Interviewer: Which residue stands out at this site?

Designer: A phenylalanine on one of the target's helices, with arginines on either side of the patch it forms. The target is a retrotransposon gag domain-containing protein from Colocasia esculenta, possibly just one domain of it. All the complexes here are models, and every binding outcome is a prediction drawn from them.

Interviewer: The target sequence is: MQQTIQKLTCALLQAAQGGGNCAGAGELHRNFRSLNPPRFSGSMDLDEVEHWLKETERIFRVIQCAAGDKLLLATFQLGKDARSWWESVEATRDNGQFAWAEFREAFNSKYFSKHVQERKASKRFLNGLKPRYITQLAPLGIQTYAEMVKRTQLLEDATDFTNRIKGKFVKKELTPGETEDDTYTHEDGNDQE

The starting minibinder, two helices joined by a loop, is: SEEARERREELWERMERIERRLDEHYKRQKEENGDKPPVESPEEVELYKELHRLLEEYVEAAQ

In silico complex, binder last:
């Protein structure tokens, strides 16, 4: 069905019921709620963050939500840490008025950008390792930099033990982005941060 | 401010109560009508008007 047909149907139903206007504030809120909008409580799970924002914007398109109403409707869907977070952002602006685009930027910076950065850092670290380490670590699905570094250190400690049994001592510091072909190598005076 | 935080919490609680009333309204409507499309009722209209008004106050109380 075309969106134009839906608009005409909505107007006809309102007229038939004597409800007045189809796009009234209470009517918009009802339409939003009828599509079962997701709630967001501040999870750092990338899939959950992505799902909430995409689904919420999809619903805004379906109900043809005006820009001024988007943030109002989305605010009540925030719970727990997400609600507290947004309240703290609201407190930083003197006039207190935000557009949906500003919310999206803040949201992505808080939840999506940090999560993406951690995943990117973890993946970049993984891809910089020797292939045999990659083979052992990639199946684990490690999503954070800190855990990836930790697991790599454990693997390197096991390797050092094996090399000492062979009569060889390996002096190797753990570095991000290291590869078997030495694509990432420490230089004199810059071993990394 | 502490007054603003207390006001916002009061508003949030009132919105949650309205949401529960809406959920019960739809549950009752489904039991009576089965799978028929929902019919807009005067109770539903007033609940959504109040919910939206409270939400506007909640956002304004951020000051």
């Amino acid at each position: 069905m075309q969106q134009t047909i839906q608009k005409l149907t909505c107007a006809l139903l309102q007229a038939a019921q004597g409800g007045g206007n189809c796009a009234g504030a209470g009517e918009l809120h009802r339409n939003f709620r009828s599509l079962n909008p997701p709630r967001f409580s501040g999870s750092m799970d990338l899939d959950e963050v992505e799902h909430w924002l995409k689904e919420t914007e999809r619903i805004f398109r379906v109900i043809q939500c005006a820009a001024g109403d988007k943030l109002l409707l989305a605010t009540f869907q925030l719970g727990k840490d997400a609600r507290s977070w947004w309240e703290s952002v609201e407190a930083t602006r003197d006039n207190g008025q935000f557009a949906w685009a500003e919310f999206r930027e803040a949201f992505n910076s808080k939840y999506f950008s940090k999560h993406v950065q951690e995943r990117k850092a973890s993946k970049r670290f993984l891809n910089g390792l020797k292939p045999r380490y990659i083979t052992q670590l990639a199946p684990l699905g490690i999503q954070t930099y800190a855990e990836m570094v930790k697991r790599t250190q454990l693997l390197e400690d096991a390797t050092d033990f094996t090399n000492r049994i062979k009569g060889k001592f390996v002096k190797k510091e753990l570095t991000p982005g290291e590869t078997e072909d030495d694509t990432y190598t420490h230089e004199d005076g810059n071993d990394q941060e | 401010s502490e007054e603003a935080r207390e006001r916002r919490e009061e508003l949030w609680e009132r919105m949650e109560r309205i949401e529960r009333r809406l959920d019960e309204h739809y549950k009752r409507q489904k039991e009576e009508n089965g799978d028929k499309p929902p019919v807009e009722s005067p109770e539903e209209v007033e609940l959504y008007k109040e919910l939206h008004r409270l939400l506007e106050e909640y956002v304004e109380a951020a000051q």

The first mutant of the binder combines E19→L, E44→D and Y48→F. How does it fare?

Designer: It shows a large predicted loss, with no reliable pose. In the starting design, E19 on helix 1 lies against that phenylalanine, the target's F76, and forms salt bridges with its R33 and R39. On helix 2, E44 and Y48 both touch target R30. Leucine cannot pair with arginine, a plausible cause, though the substitutions are not separated.

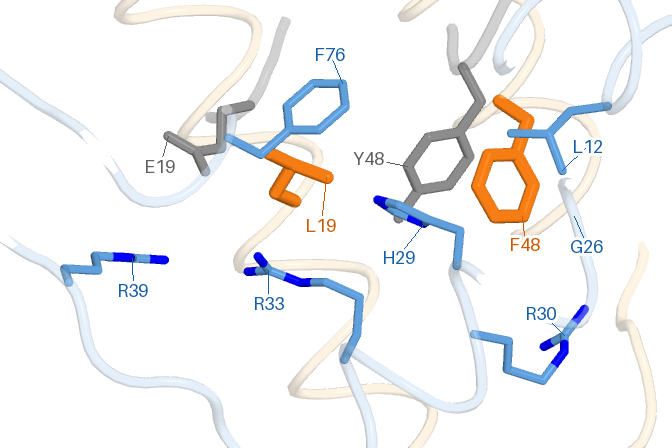
Y48→F and E19→L near target H29, R30, R33, R39 and F76, with old side chains gray, new ones orange and target residues blue. Each close-up shows one of several predicted models, with close polar atoms joined by dashes; a bond that most other predictions lack is treated as absent in the text.

Interviewer: What about W12→F with E19→Q?

Designer: Predicted binding is sharply reduced, and the placement is uncertain. W12, on helix 1, rests on the target's F76 and R83. Phenylalanine offers less surface, while glutamine keeps E19's shape without its charge. Either could matter.

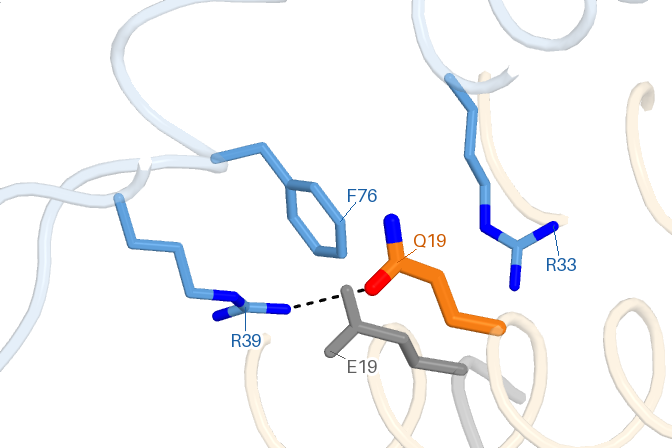
E19→Q beside target R33, R39 and F76.

Interviewer: And E40→N, L55→N and E56→P?

Designer: The predicted loss is large, leaving no trustworthy pose. The loop's E40 had paired with target R30, and L55 had covered target L72. Asparagine is a poor partner for leucine, and proline at 56 may disrupt helix 2.

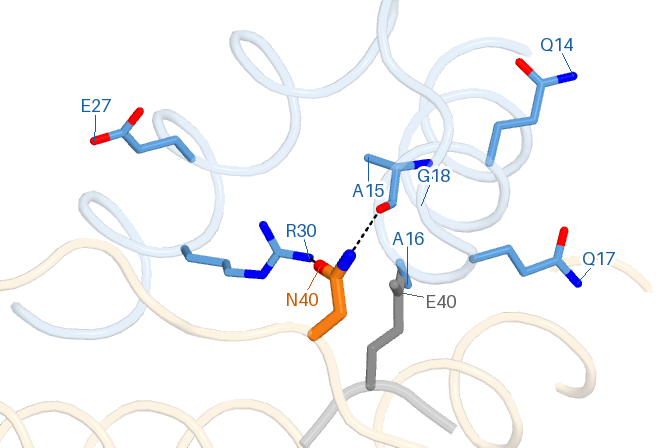
E40→N near target E27 and R30.

Interviewer: What happens with Y48→E and E56→R?

Designer: Predicted binding is essentially unchanged, so the starting design stays. Y48 had spread across the target's G26, H29, R30 and R33. Glutamate touches only R30 but forms a salt bridge there, which may compensate. R56 merely grazes target D69 and L72.

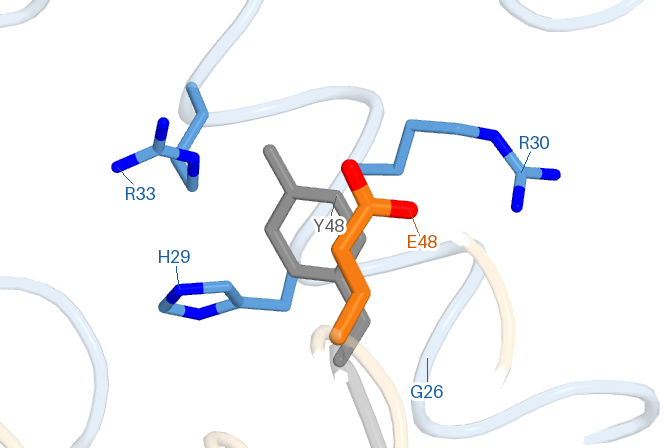
Y48→E among target G26, H29, R30 and R33.

Interviewer: How about R8→K, Y26→S and E40→R?

Designer: Predicted binding is greatly reduced, with no dependable pose. On helix 1, R8 had paired with target E90, while Y26 only brushed target R30. Lysine shortens the reach at 8, and arginine at 40 puts a positive charge near R30, but I cannot apportion the loss.

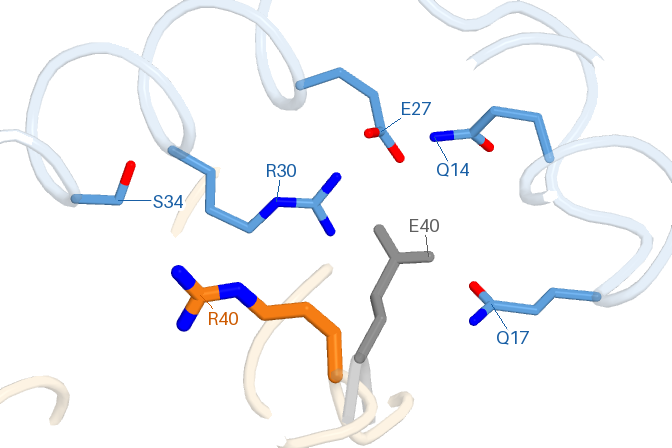
E40→R near target E27, R30 and S34, with the mutant laid onto the earlier design's pose.

Interviewer: And R8→A, E19→L and Y26→R?

Designer: They bring a large predicted loss and no settled placement. Alanine and leucine cannot make the salt bridges to the target's E90, R33 and R39, so helix 1 probably loses anchoring at separate points.

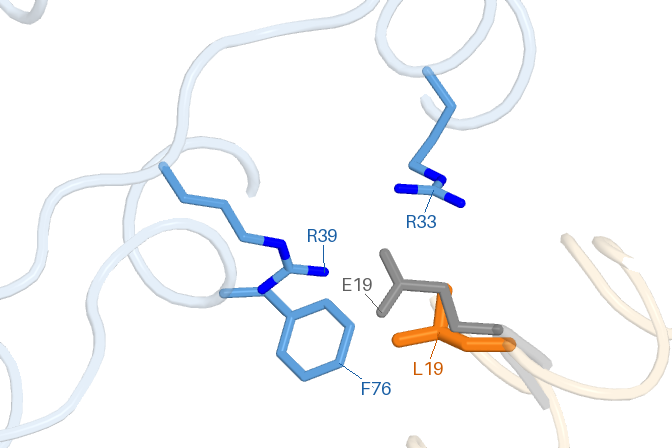
E19→L beside target R33, R39 and F76, with the mutant laid onto the earlier design's pose.

Interviewer: What do E16→Y, E19→Q and Y58→R do?

Designer: Predicted binding is heavily reduced, and the pose is unresolved. E16, on helix 1, had touched target F76. Y58, on helix 2, had rested on the target's T75 and hydrogen-bonded to its R83 and E87. Every mutant lacking E19 has fared badly, which suggests its charge matters, although it never changes alone.

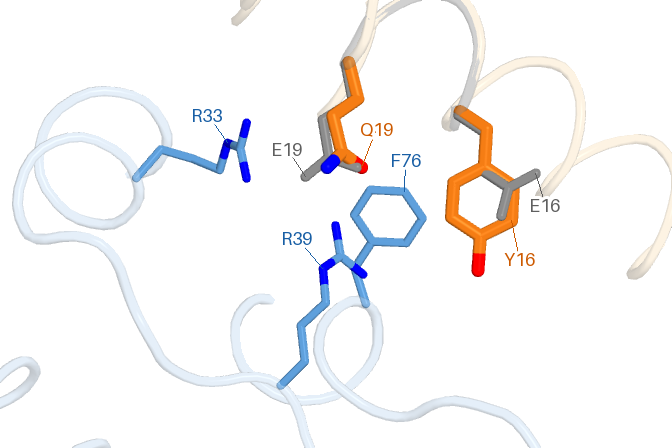
E19→Q and E16→Y near target R33, R39 and F76, overlaid on the earlier design's pose.

Interviewer: What about M15→A with E56→R?

Designer: Predicted binding is improved, making this the best design so far. A15, on helix 1, still touches target F76 despite its size. E56 hardly reached the target, whereas R56 forms a salt bridge with its D69 and lies along its L72. The binder's H52 also gains a hydrogen bond to D69. A positive charge suits that acidic spot, but E56→R brought no net gain alongside Y48→E, so I cannot credit it alone.

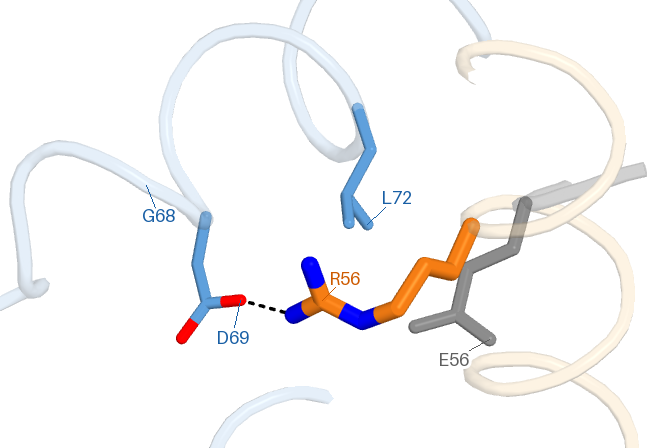
E56→R beside target G68, D69 and L72.

Interviewer: On that background, what do A4→I, V45→I and E46→A give?

Designer: A predicted gain, and this becomes the best design so far, keeping both earlier substitutions. V45, on helix 2, had no steady contact, but the longer isoleucine reaches target E27, and the binder's K49 now meets target G26. That added packing may help. Positions 4 and 46 make no lasting contact before or after, so any contribution from them is probably indirect.

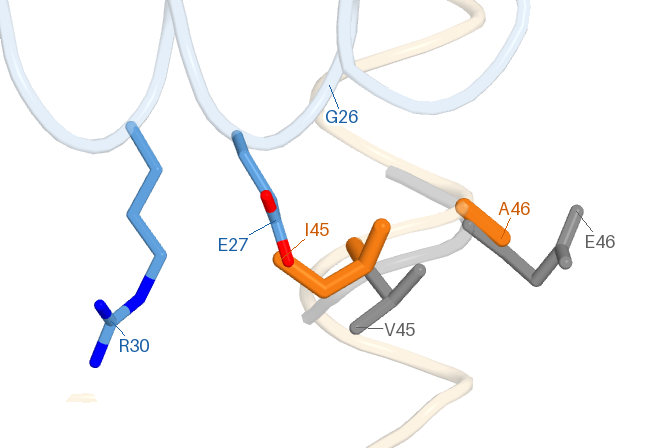
V45→I and E46→A near target G26, E27 and R30.

Interviewer: How does D23→F with Y48→N compare?

Designer: Predicted binding is reduced. D23, on helix 1, had a salt bridge with target R33, and phenylalanine finds no steady partner. N48 hydrogen-bonds to R33 but gives up the tyrosine's packing on R30 and R33, and the contacts of binder I45 and K49 disappear. The new bond apparently cannot make up for all that.

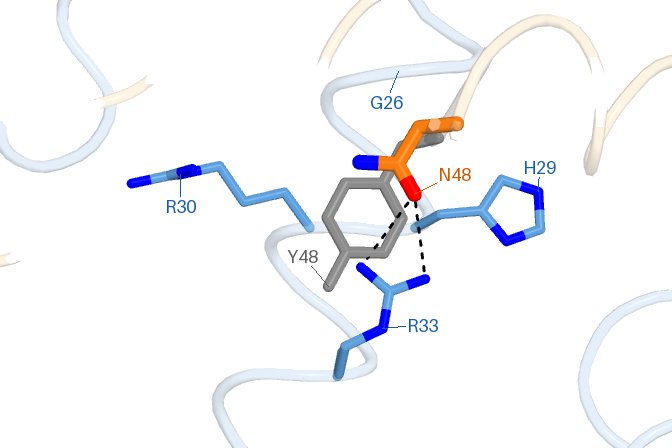
Y48→N among target G26, H29, R30 and R33.

Interviewer: And I45→G with Y58→M?

Designer: There is a large predicted loss. Glycine gives up the contact with target E27 and tends to loosen helices. Methionine retains neither Y58's packing on target T75 nor its hydrogen bond to E87. Helix 2 seems to lose its grip near both ends.

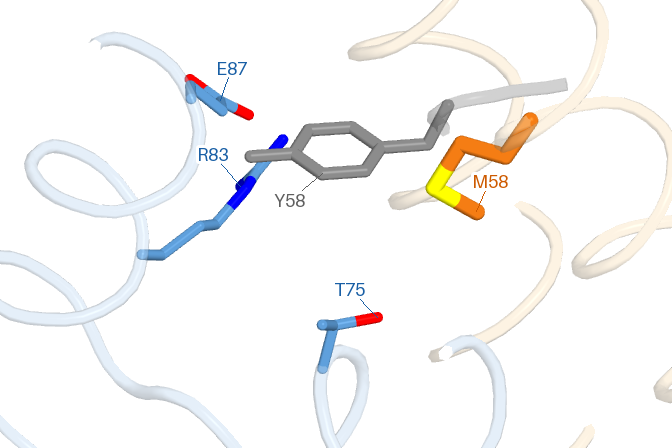
Y58→M near target T75, R83 and E87.

Interviewer: What comes of W12→Y with Y58→E?

Designer: Predicted binding is severely reduced, without a credible pose. In the best design so far, W12 spans the target's T75, F76 and R83, and tyrosine probably covers less. Glutamate at 58 removes a ring and may repel target E87.

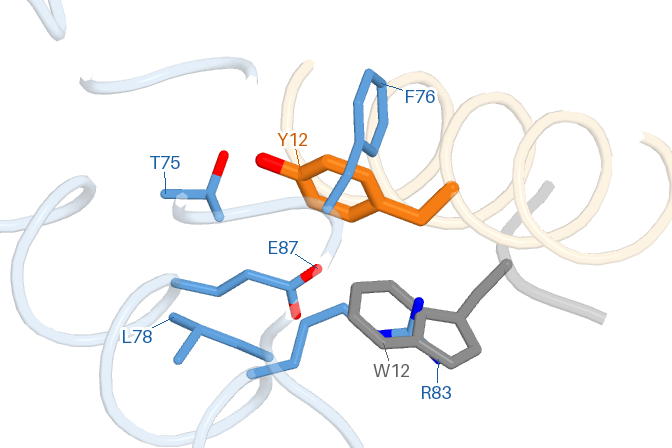
W12→Y among target T75, F76, L78, R83 and E87.

Interviewer: How about Y26→W and L55→Y?

Designer: The result is a predicted loss. W26 makes no steady contact. Y55 keeps the leucine's contacts with target L72 and F76 and adds H29 and L73, but the binder's E16 and E19 come away from F76. The larger ring may gain its contacts at helix 1's expense.

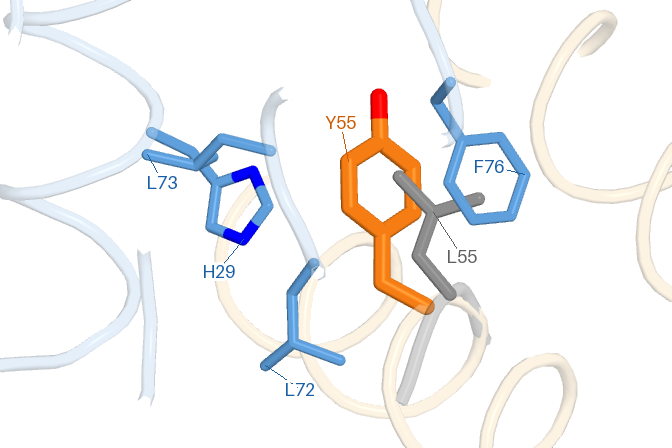
L55→Y among target H29, L72, L73 and F76.

Interviewer: And R8→N, L55→F and Q63→L?

Designer: Predicted binding is reduced by a wide margin, and no pose is convincing. Asparagine loses the charge that paired with target E90. Leucine cannot repeat the terminal Q63's side-chain hydrogen bonding toward the backbone of target G96. Phenylalanine may crowd position 55, but its share is unknown.

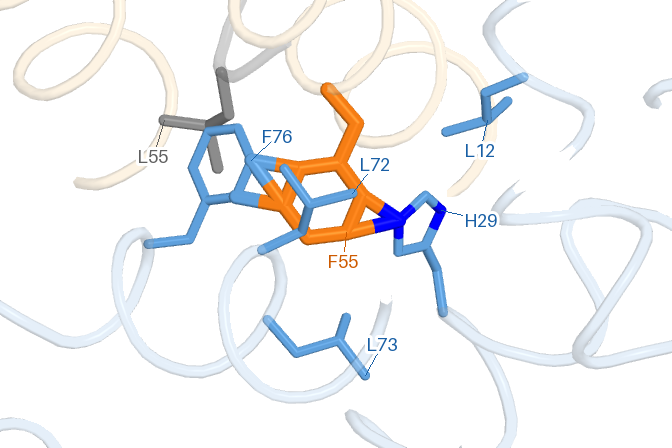
L55→F near target H29, L72, L73 and F76.

Interviewer: What about E40→K, L51→V and E60→Q?

Designer: Predicted binding is about unchanged, so these are not kept. K40 removes a like-charge approach to target E27 and lies against target R30. On helix 2, V51 keeps the leucine's contact with target H29 but loses F76, while position 60 still just skims target Q97. The effects may cancel. A positive charge at 40 is evidently tolerable here, so charge alone may not explain the loss with E40→R.

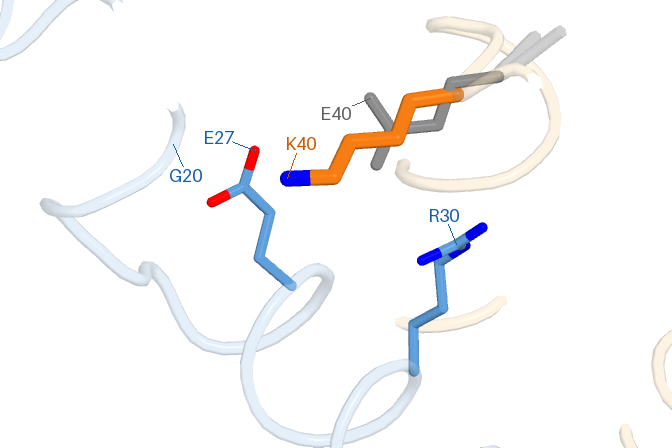
E40→K near target G20, E27 and R30.

Interviewer: And E9→Q with L51→Y?

Designer: This mutant has reduced predicted binding. On helix 1, E9's salt bridge with target R83 becomes a hydrogen bond, usually a weaker link. Y51 touches target H29 but not F76, and the binder's E16 also leaves F76. Since V51 lost F76 without a net penalty, the missing charge or the ring's bulk is a likelier explanation.

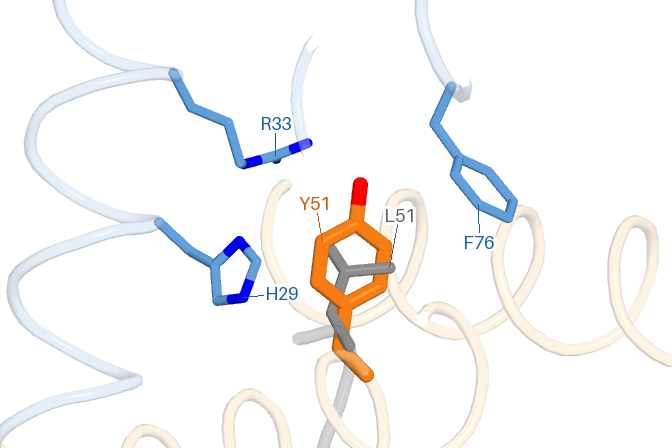
L51→Y beside target H29, R33 and F76.

Interviewer: Which design is best overall?

Designer: The one carrying A4→I, M15→A, V45→I, E46→A and E56→R. Its predicted binding is greatly improved over the start, and its modeled interface is confident.

Its sequence is: SEEIRERREELWERAERIERRLDEHYKRQKEENGDKPPVESPEEIALYKELHRLLREYVEAAQ

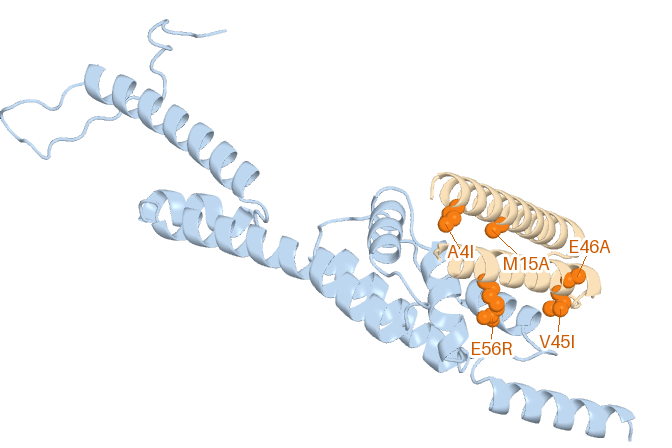
The whole final complex, with the target pale blue, the binder pale orange and side chains that differ from the start as orange spheres.

Interviewer: So what does this target want from a binder?

Designer: The predictions favor a close-fitting cover over the target's F76 and L72: tryptophan at binder position 12 and leucine at 55, with alanine sufficient at 15. Around it they favor complementary charges, with acidic E9, E19 and D23 facing the target's R83, R39 and R33, and basic R8 and R56 facing its E90 and D69. Along helix 2, they favor isoleucine at 45 for packing, histidine at 52 for hydrogen bonds to target H29 and D69, and tyrosine at 58 to reach target T75 and E87. Position 48 appears to suit either tyrosine's broad surface or an acid paired with target R30.

They disfavor neutralizing the helix 1 charges, especially E19, replacing W12 or Y58, putting aromatic rings at 51 or 55, and placing proline or glycine in helix 2. Since the substitutions all come in combinations, each preference remains an inference.